# Mutating a nanobody against a Eubacterium DUF1292 domain-containing protein

The nanobody covers a largely β-stranded surface of the DUF1292 domain-containing protein from Eubacterium, where hydrophobic side chains lie among polar and acidic ones. All structures here are computed, and every effect on binding is estimated from those models rather than measured.

Target sequence: MEQETVFVIMLKNKETGFLEKELGSLNINKNDEYIVNLFVLKEDDGEKLHLRISTDRDVEDWEYGAIFDNYNYDSYGDNVIEIDEIDNDYNPVWEIVIDYDDNLSVVEERVAEILDIHSNELKRVYEEIKDKESEYKND

Starting nanobody: QVQLVESGGGLVQPGGSLRLSCAASRSTENIYLMGWYRQAPGKERESVASHYSDGSISYADSVKGRFTISRDNAKNTVYLQMNSLKPEDTAVYYCTTLSDERMERSWGQGTQVTVSS

Predicted starting complex, target first:
């Protein structure tokens, strides 16, 4: 691989929000530009990886709502436990939850798949909304 | 991307001291952690010392009391003062950073430290 980006997985305290310890590292060689951050939370039924992802560019004000309205979550199928929209001032952000695994190559494969799905969905959404500016522009 | 340049390595006798420096190519404002790892021949790379943005510091057990990490944000530089050096400290020492929000890791090219009589 010509280039890879190394992301460190931190355990995050649910109550305080502080990062407690380093659990391992992921090597992401494609679509890493979408990643905002990632961390692990301990839940009653196991450790869960939370992956926050965003757009590959700054969006216009009207695009913000249009992207969320036209994003198709069915693309993920049963590959994620949860995906939620996160309120953010500038660009759309999504938070995805999957099971964490001590075998980090499994986690790397799951994250890579999620990023691929996200990338393709964003490309579709950009095309879908390009003629919808008047529907969302209110000012 | 942050570029890291280490300096200060060399050959030293047991019991001696060395001071490593690592300069970052840009402001460390968005850097959560600056620190040092080392890799001895035939061994895995291991954490030595870490300086977090909140001021907290961690050390590997094998270096506690002998090594001191410090950080100068005005110079975008982290230092590792190594005292009471032992032959088992012989390794290539790598500067590393961890970006604030993304937790993206960057590495320097490394500087050789050799402790030998």
């Amino acid at each position: 691989m010509e280039q890879e980006t190394v992301f460190v997985i931190m355990l995050k305290n649910k109550e305080t929000g502080f990062l407690e310890k380093e659990l391992g590292s992921l090597n992401i060689n494609k679509n890493d530009e979408y990643i905002v951050n990632l961390f692990v939370l301990k839940e009653d039924d196991g450790e869960k990886l939370h992956l926050r992802i965003s757009t590959d560019r700054d969006v216009e004000d009207w695009e913000y709502g249009a992207i969320f309205d036209n994003y198709n979550y069915d693309s993920y199928g049963d590959n994620v436990i949860e995906i939620d929209e996160i309120d953010n001032d500038y660009n759309p952000v999504w938070e995805i939850v999957i099971d964490y695994d001590d075998n980090l190559s499994v986690v790397e494969e799951r994250v890579a798949e999620i990023l691929d799905i996200h990338s393709n969905e964003l490309k579709r959404v950009y095309e879908e909304i390009k003629d919808k500016e008047s529907e969302y522009k209110n000012d | 991307q942050v570029q890291l340049v280490e300096s200060g390595g060399g050959l030293v006798q047991p019991g001696g001291s060395l001071r490593l420096s690592c300069a970052a190519s840009r402001s460390t404002e968005n850097i959560y952690l600056m620190g040092w790892y080392r890799q001895a021949p035939g061994k895995e790379r291991e954490s030595v010392a870490s300086h977090y943005s909140d001021g907290s510091i961690s050390y590997a057990d094998s270096v506690k009391g002998r090594f001191t990490i410090s950080r100068d944000n005005a110079k975008n530089t982290v230092y590792l003062q190594m005292n009471s050096l032992k032959p088992e400290d012989t390794a290539v020492y790598y500067c590393t950073t961890l970006s604030d929000e993304r937790m993206e890791r960057s590495w320097g090219q490394g500087t050789q430290v050799t402790v030998s009589s």

Numbering is sequential along each chain and follows no antibody scheme. At the start, CDR3 supplies most of the interface, with binder M103 and R105 forming backbone-to-backbone hydrogen bonds to target V8 and V6, respectively. Each design is built on the best so far, the incumbent, and compared with it.

## 1. Y32D, E101Y, R102K and R105K

Binder Y32 rests on target L19, and E101 grazes target V36 and N37. R102 meets target F7, hydrogen-bonds to the D32 and I35 backbone and forms a salt bridge with D32, while R105 lies over target V6 and V8 and pairs with E22. The mutant ranks lower and cannot be placed reliably on the target, so no single mutation can be blamed.

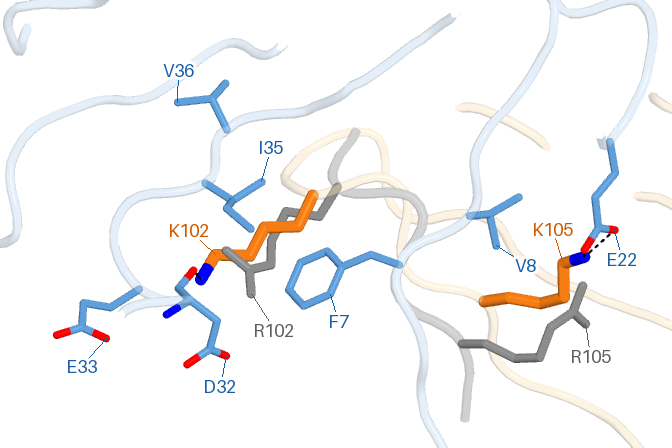
R102K and R105K near target F7, E22 and D32, with old side chains gray, new ones orange and target residues blue. In every panel, a dashed line is a polar contact in that particular model; the text follows the consensus of the predictions, so the two can differ.

## 2. E101D and M103W

The lightly engaged E101 is shortened, and tryptophan replaces M103, which contacts target V8, M10 and L19. Together they are predicted to destabilize the complex. The modelled placement is too uncertain to show why.

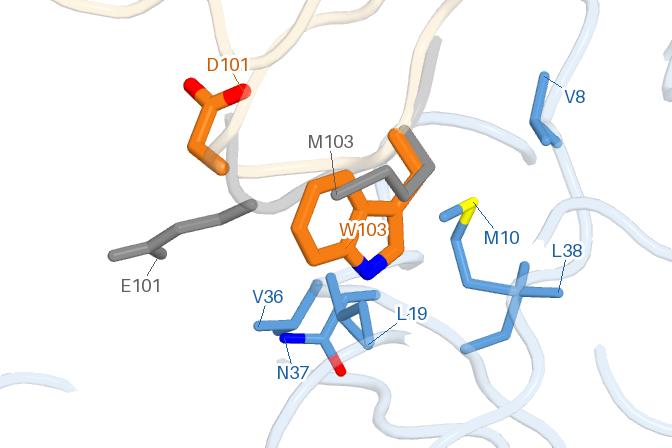
M103W and E101D beside target V8, M10, L19 and N37.

## 3. M103W and E104I

Tryptophan again replaces M103, now alongside a mutation of E104, which lies against target T5. This design ranks higher and becomes the incumbent. W103 keeps the backbone bond to target V8 and contacts M10, L19 and N37, while I104 reaches target F7 as well as T5. R102 loses its salt bridge to target D32. Broader nonpolar contact plausibly outweighs that loss, although the credit cannot be divided between the mutations.

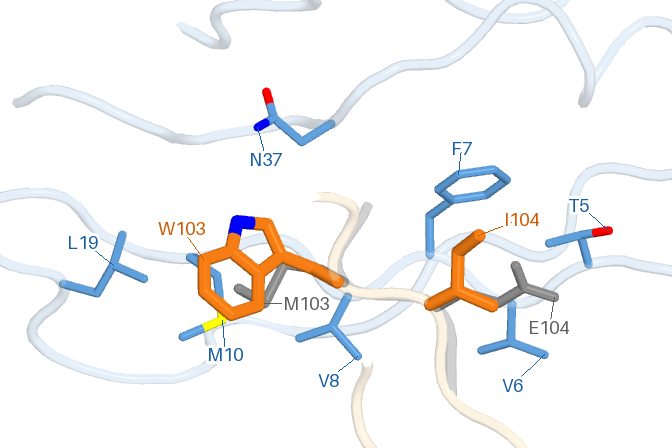
M103W and E104I with target T5, F7, M10, L19 and N37.

## 4. S99D

A negative charge is introduced at S99, a CDR3 residue with no lasting target contact. The result is a poorer predicted binder. D99 also stays off the target, while binder Y32 gains contact with target L19 and R105 loses its packing against target V6. An indirect effect on loop shape is possible.

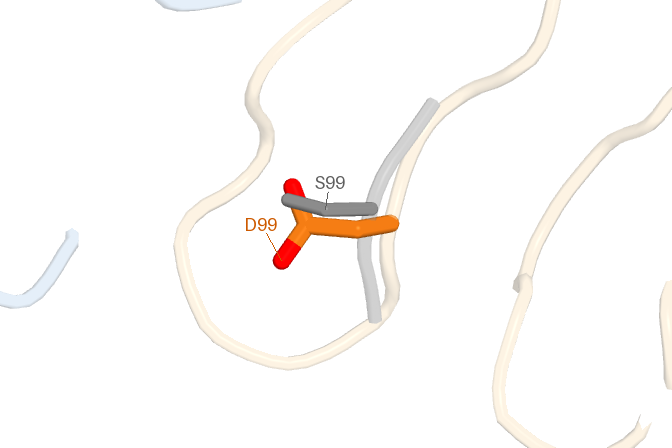
S99D, with no target residue near enough to draw.

## 5. R102L

In the incumbent, R102 hydrogen-bonds to the backbone of target I35 and leans on V36. With leucine there, the design ranks far lower. No dependable binding mode emerges, so a poor fit of the branched side chain is only a conjecture.

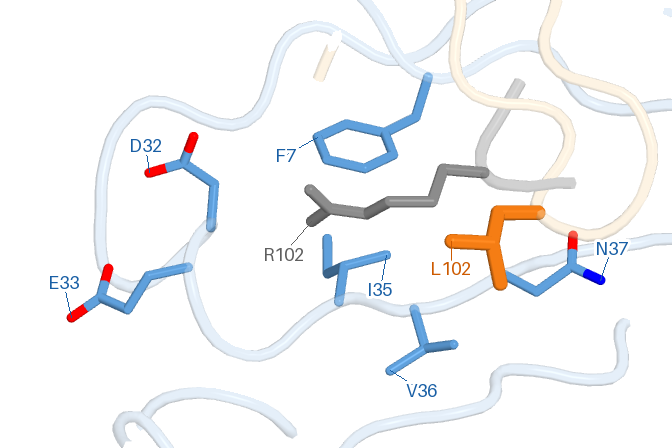
R102L beside target F7, I35 and V36.

## 6. R102P

Proline replaces the same arginine, which engages target I35 and V36. The mutation is predicted to stabilize the complex and is carried forward. P102 sits against target F7 and V36. Binder E101 now contacts and hydrogen-bonds to target N37, and W103 exchanges its packing against N37 for a hydrogen bond. Proline restricts the backbone and may hold the loop in a shape that suits these neighbours.

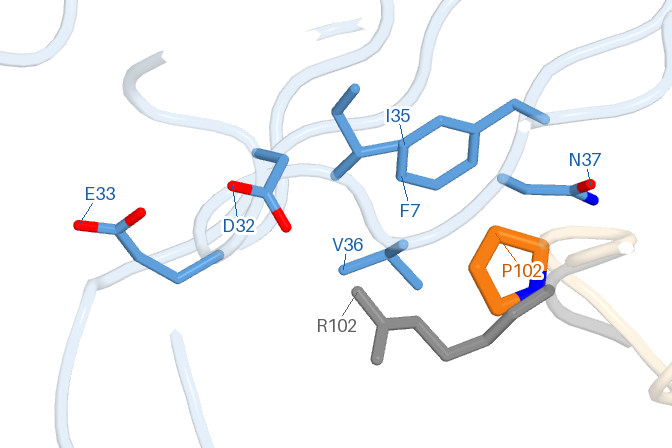
R102P among target F7, I35, V36 and N37.

## 7. E101F and P102E

Phenylalanine replaces the glutamate bonded to target N37, and glutamate replaces the proline on target F7 and V36. This is a much poorer predicted binder, with no trustworthy placement. Phenylalanine cannot make the side-chain hydrogen bond, and target D32 and E33 might repel the new carboxylate, but neither effect is isolated.

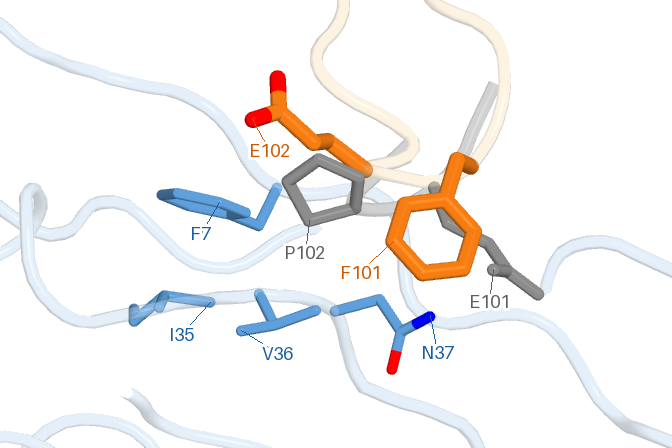
P102E and E101F near target F7, V36 and N37.

## 8. Y32L, Y52W, S53N and P102R

Binder Y32 contacts target L19, and P102 contacts target F7 and V36, whereas Y52 and S53 in CDR2 have no consistent partners. The combination ranks higher, and all four mutations enter the incumbent.

W52 reaches target M10. The restored R102 lies on target F7 and V36 and hydrogen-bonds to the D32 and I35 backbone. Binder L32 only brushes target M10 and L19, and N53 remains unengaged. E101 trades its earlier contacts with target N37 for a backbone hydrogen bond, while W103 gains packing against target N37 and L38 and loses it against V8. The new contacts may explain the gain collectively, but they do not show that arginine alone outperforms proline.

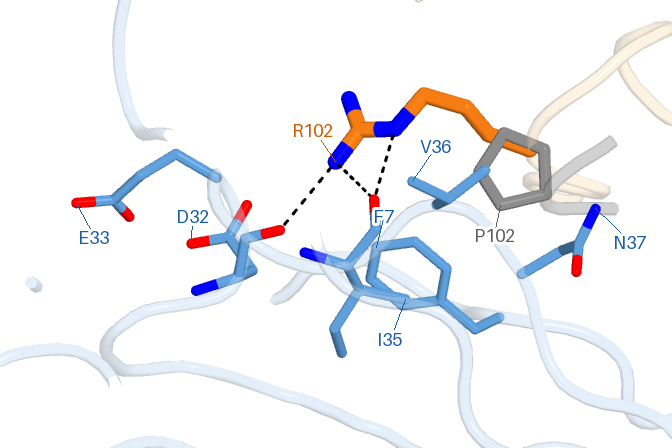
P102R with target F7, D32, I35 and V36.

## 9. L98I

L98, which rests on target V8 and M10, becomes its isomer. The design is a better predicted binder and takes over as incumbent. I98 retains both contacts and adds target E22. Branching closer to the backbone probably fits this space better without adding volume.

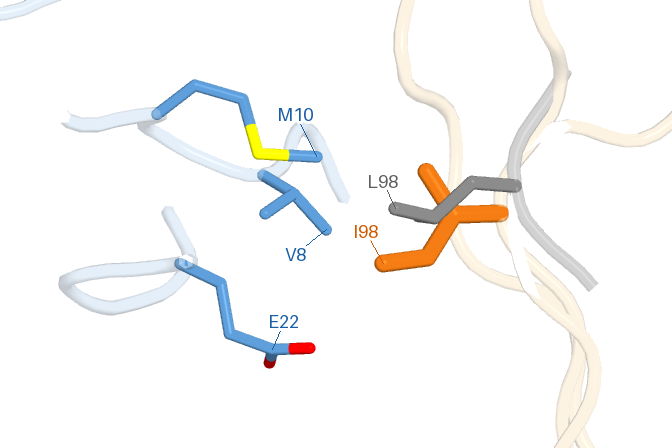
L98I against target V8, M10 and E22.

## 10. I98Y

Tyrosine takes the place of I98 against target V8, M10 and E22. The mutation is predicted to destabilize the complex strongly. The nanobody's position becomes uncertain, perhaps because the rigid ring needs more room than is available.

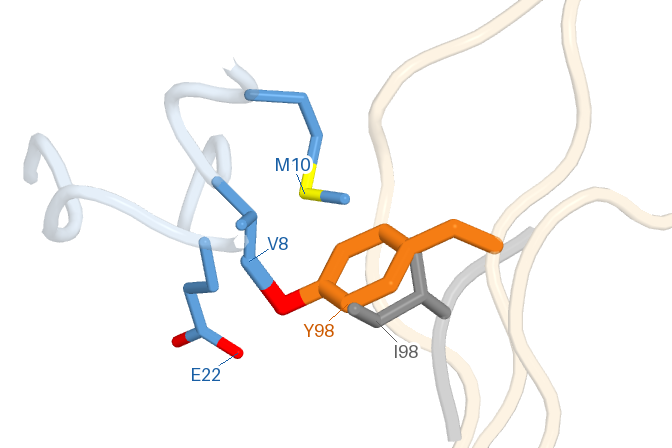
I98Y beside target V8, M10 and E22.

## 11. L32A, L33M, I98M and R102L

In CDR1, L32 skims target M10 and L19, and L33 skims target E22. They change together with I98, on target V8, M10 and E22, and R102, which engages target F7, D32, I35 and V36. The design ranks far lower and yields no reliable complex. R102L, unfavorable alone in an earlier background, is a plausible contributor.

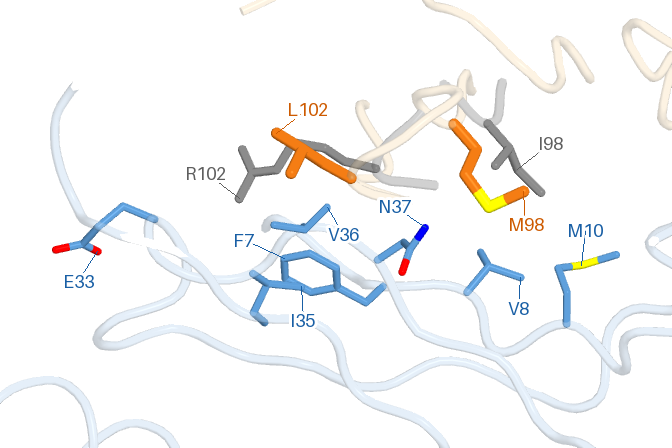
R102L and I98M near target F7, V8, M10 and V36.

## 12. W52V, E101D, I104L and R105K

W52 touches target M10 and K21, E101 has a backbone hydrogen bond with target N37, and I104 covers target T5 and F7. R105 engages target V6, V8 and E22. Mutating all four gives a far poorer predicted binder.

L104 preserves its predecessor's contacts, and K105 keeps the salt bridge to target E22 but loses the backbone bond to V6. D101 loses the bond with target N37, and V52 shifts to target L19. Elsewhere, binder L32 settles onto target M10 and L19 and binder D54 onto target F18, while I98 and R102 part from target M10 and V36, respectively. The lost backbone bonds suggest that CDR3 is less well seated.

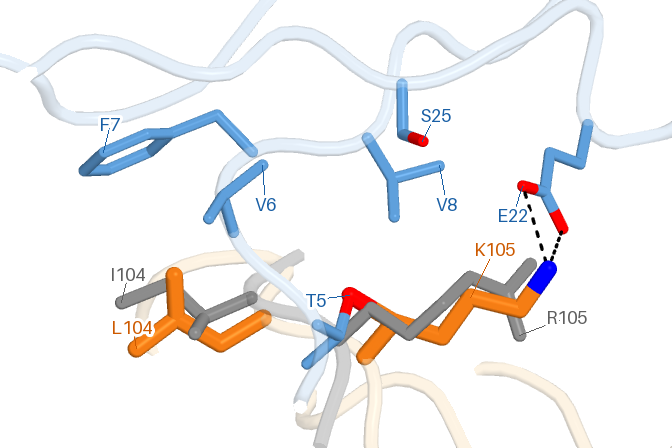
R105K and I104L along target T5, V6, F7, V8 and E22.

## 13. I98F

Phenylalanine replaces the isoleucine lying on target V8, M10 and E22. The design ranks far below the incumbent, and its binding mode is unresolved. Since tyrosine fares similarly, the likely problem is the ring itself rather than the hydroxyl.

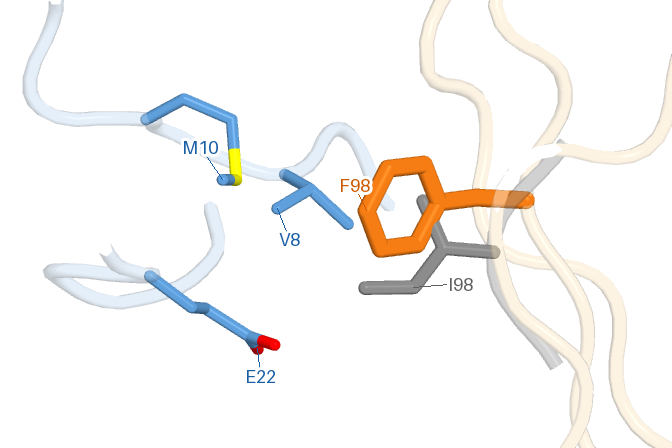
I98F with target V8, M10 and E22.

## 14. L32R

Binder L32, in marginal contact with target M10 and L19, becomes arginine. This is predicted to destabilize the complex. R32 touches the same residues just as lightly, so the contacts do not explain the decline.

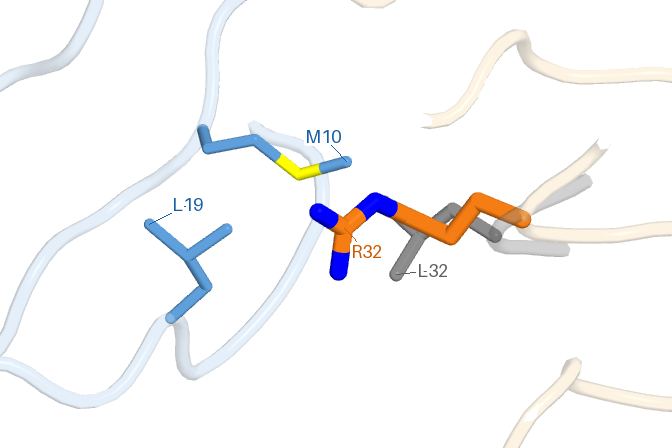
L32R near target M10 and L19.

## 15. W52D

A small acidic residue replaces W52, which rests against target M10 and K21. The ranking is essentially unchanged, and the incumbent keeps tryptophan. D52 makes no persistent target contact, which suggests that the ring's contacts contribute little overall.

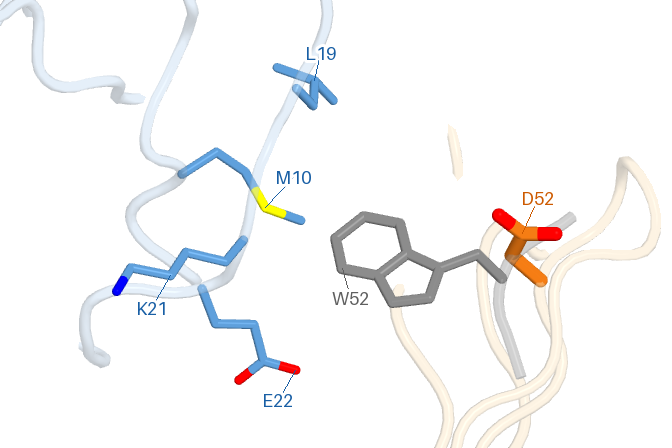
W52D beside target M10, L19, K21 and E22.

## 16. R102Q, W103L, I104L and R105G

These consecutive CDR3 residues run along target T5 to V8. R102 also reaches target D32, I35 and V36, W103 contacts target M10, L19 and N37 to F39, and R105 pairs with target E22. The mutant is a much poorer predicted binder and has no well-defined position on the target. Losing the large ring and both positive charges, with added flexibility from glycine, probably undermines the loop's fit.

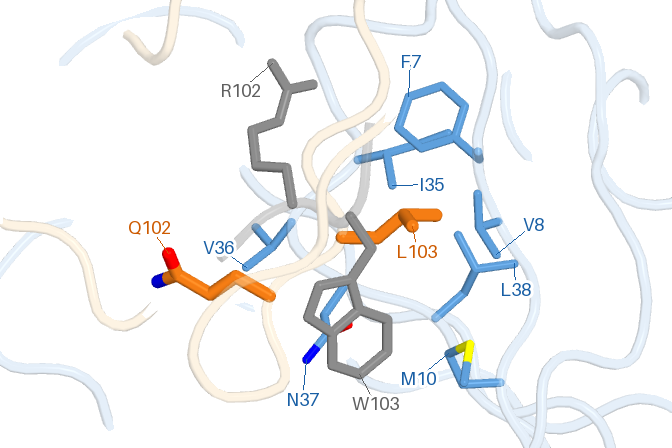
W103L and R102Q among target F7, M10, I35, N37 and L38.

## The final design and what the target favors

Design 9 is the best overall and ranks far higher than the start, with a confidently predicted interface. It carries Y32L, Y52W, S53N, L98I, M103W and E104I.

Final nanobody: QVQLVESGGGLVQPGGSLRLSCAASRSTENILLMGWYRQAPGKERESVASHWNDGSISYADSVKGRFTISRDNAKNTVYLQMNSLKPEDTAVYYCTTISDERWIRSWGQGTQVTVSS

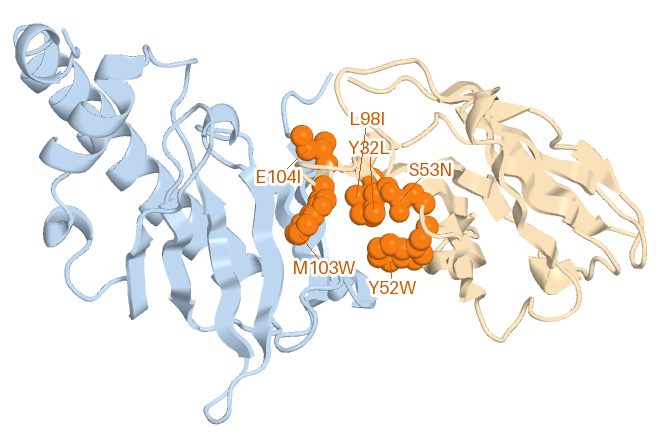
The final complex, with the target pale blue, the binder pale orange and side chains that differ from the start as orange spheres.

The predictions favor a CDR3 that pairs its backbone with target V6 and V8 through positions 105 and 103 and covers the adjacent nonpolar surface. Tryptophan at 103 and isoleucine at 104 are favored as a pair, and position 98 does best with the compact, β-branched isoleucine. Position 102 accepts arginine, which bonds to the target backbone, or proline, which may shape the loop. Polar contacts complete the modelled interface: binder R105 and framework Y37 engage target E22, and E101 bonds with target N37. The ring at binder position 52 appears dispensable.

The predictions disfavor aromatic rings at binder position 98, leucine at 102, aspartate at 99 and arginine at 32. Every design that replaces E101 or R105 also ranks lower, although always with other mutations present, so keeping both is the cautious choice.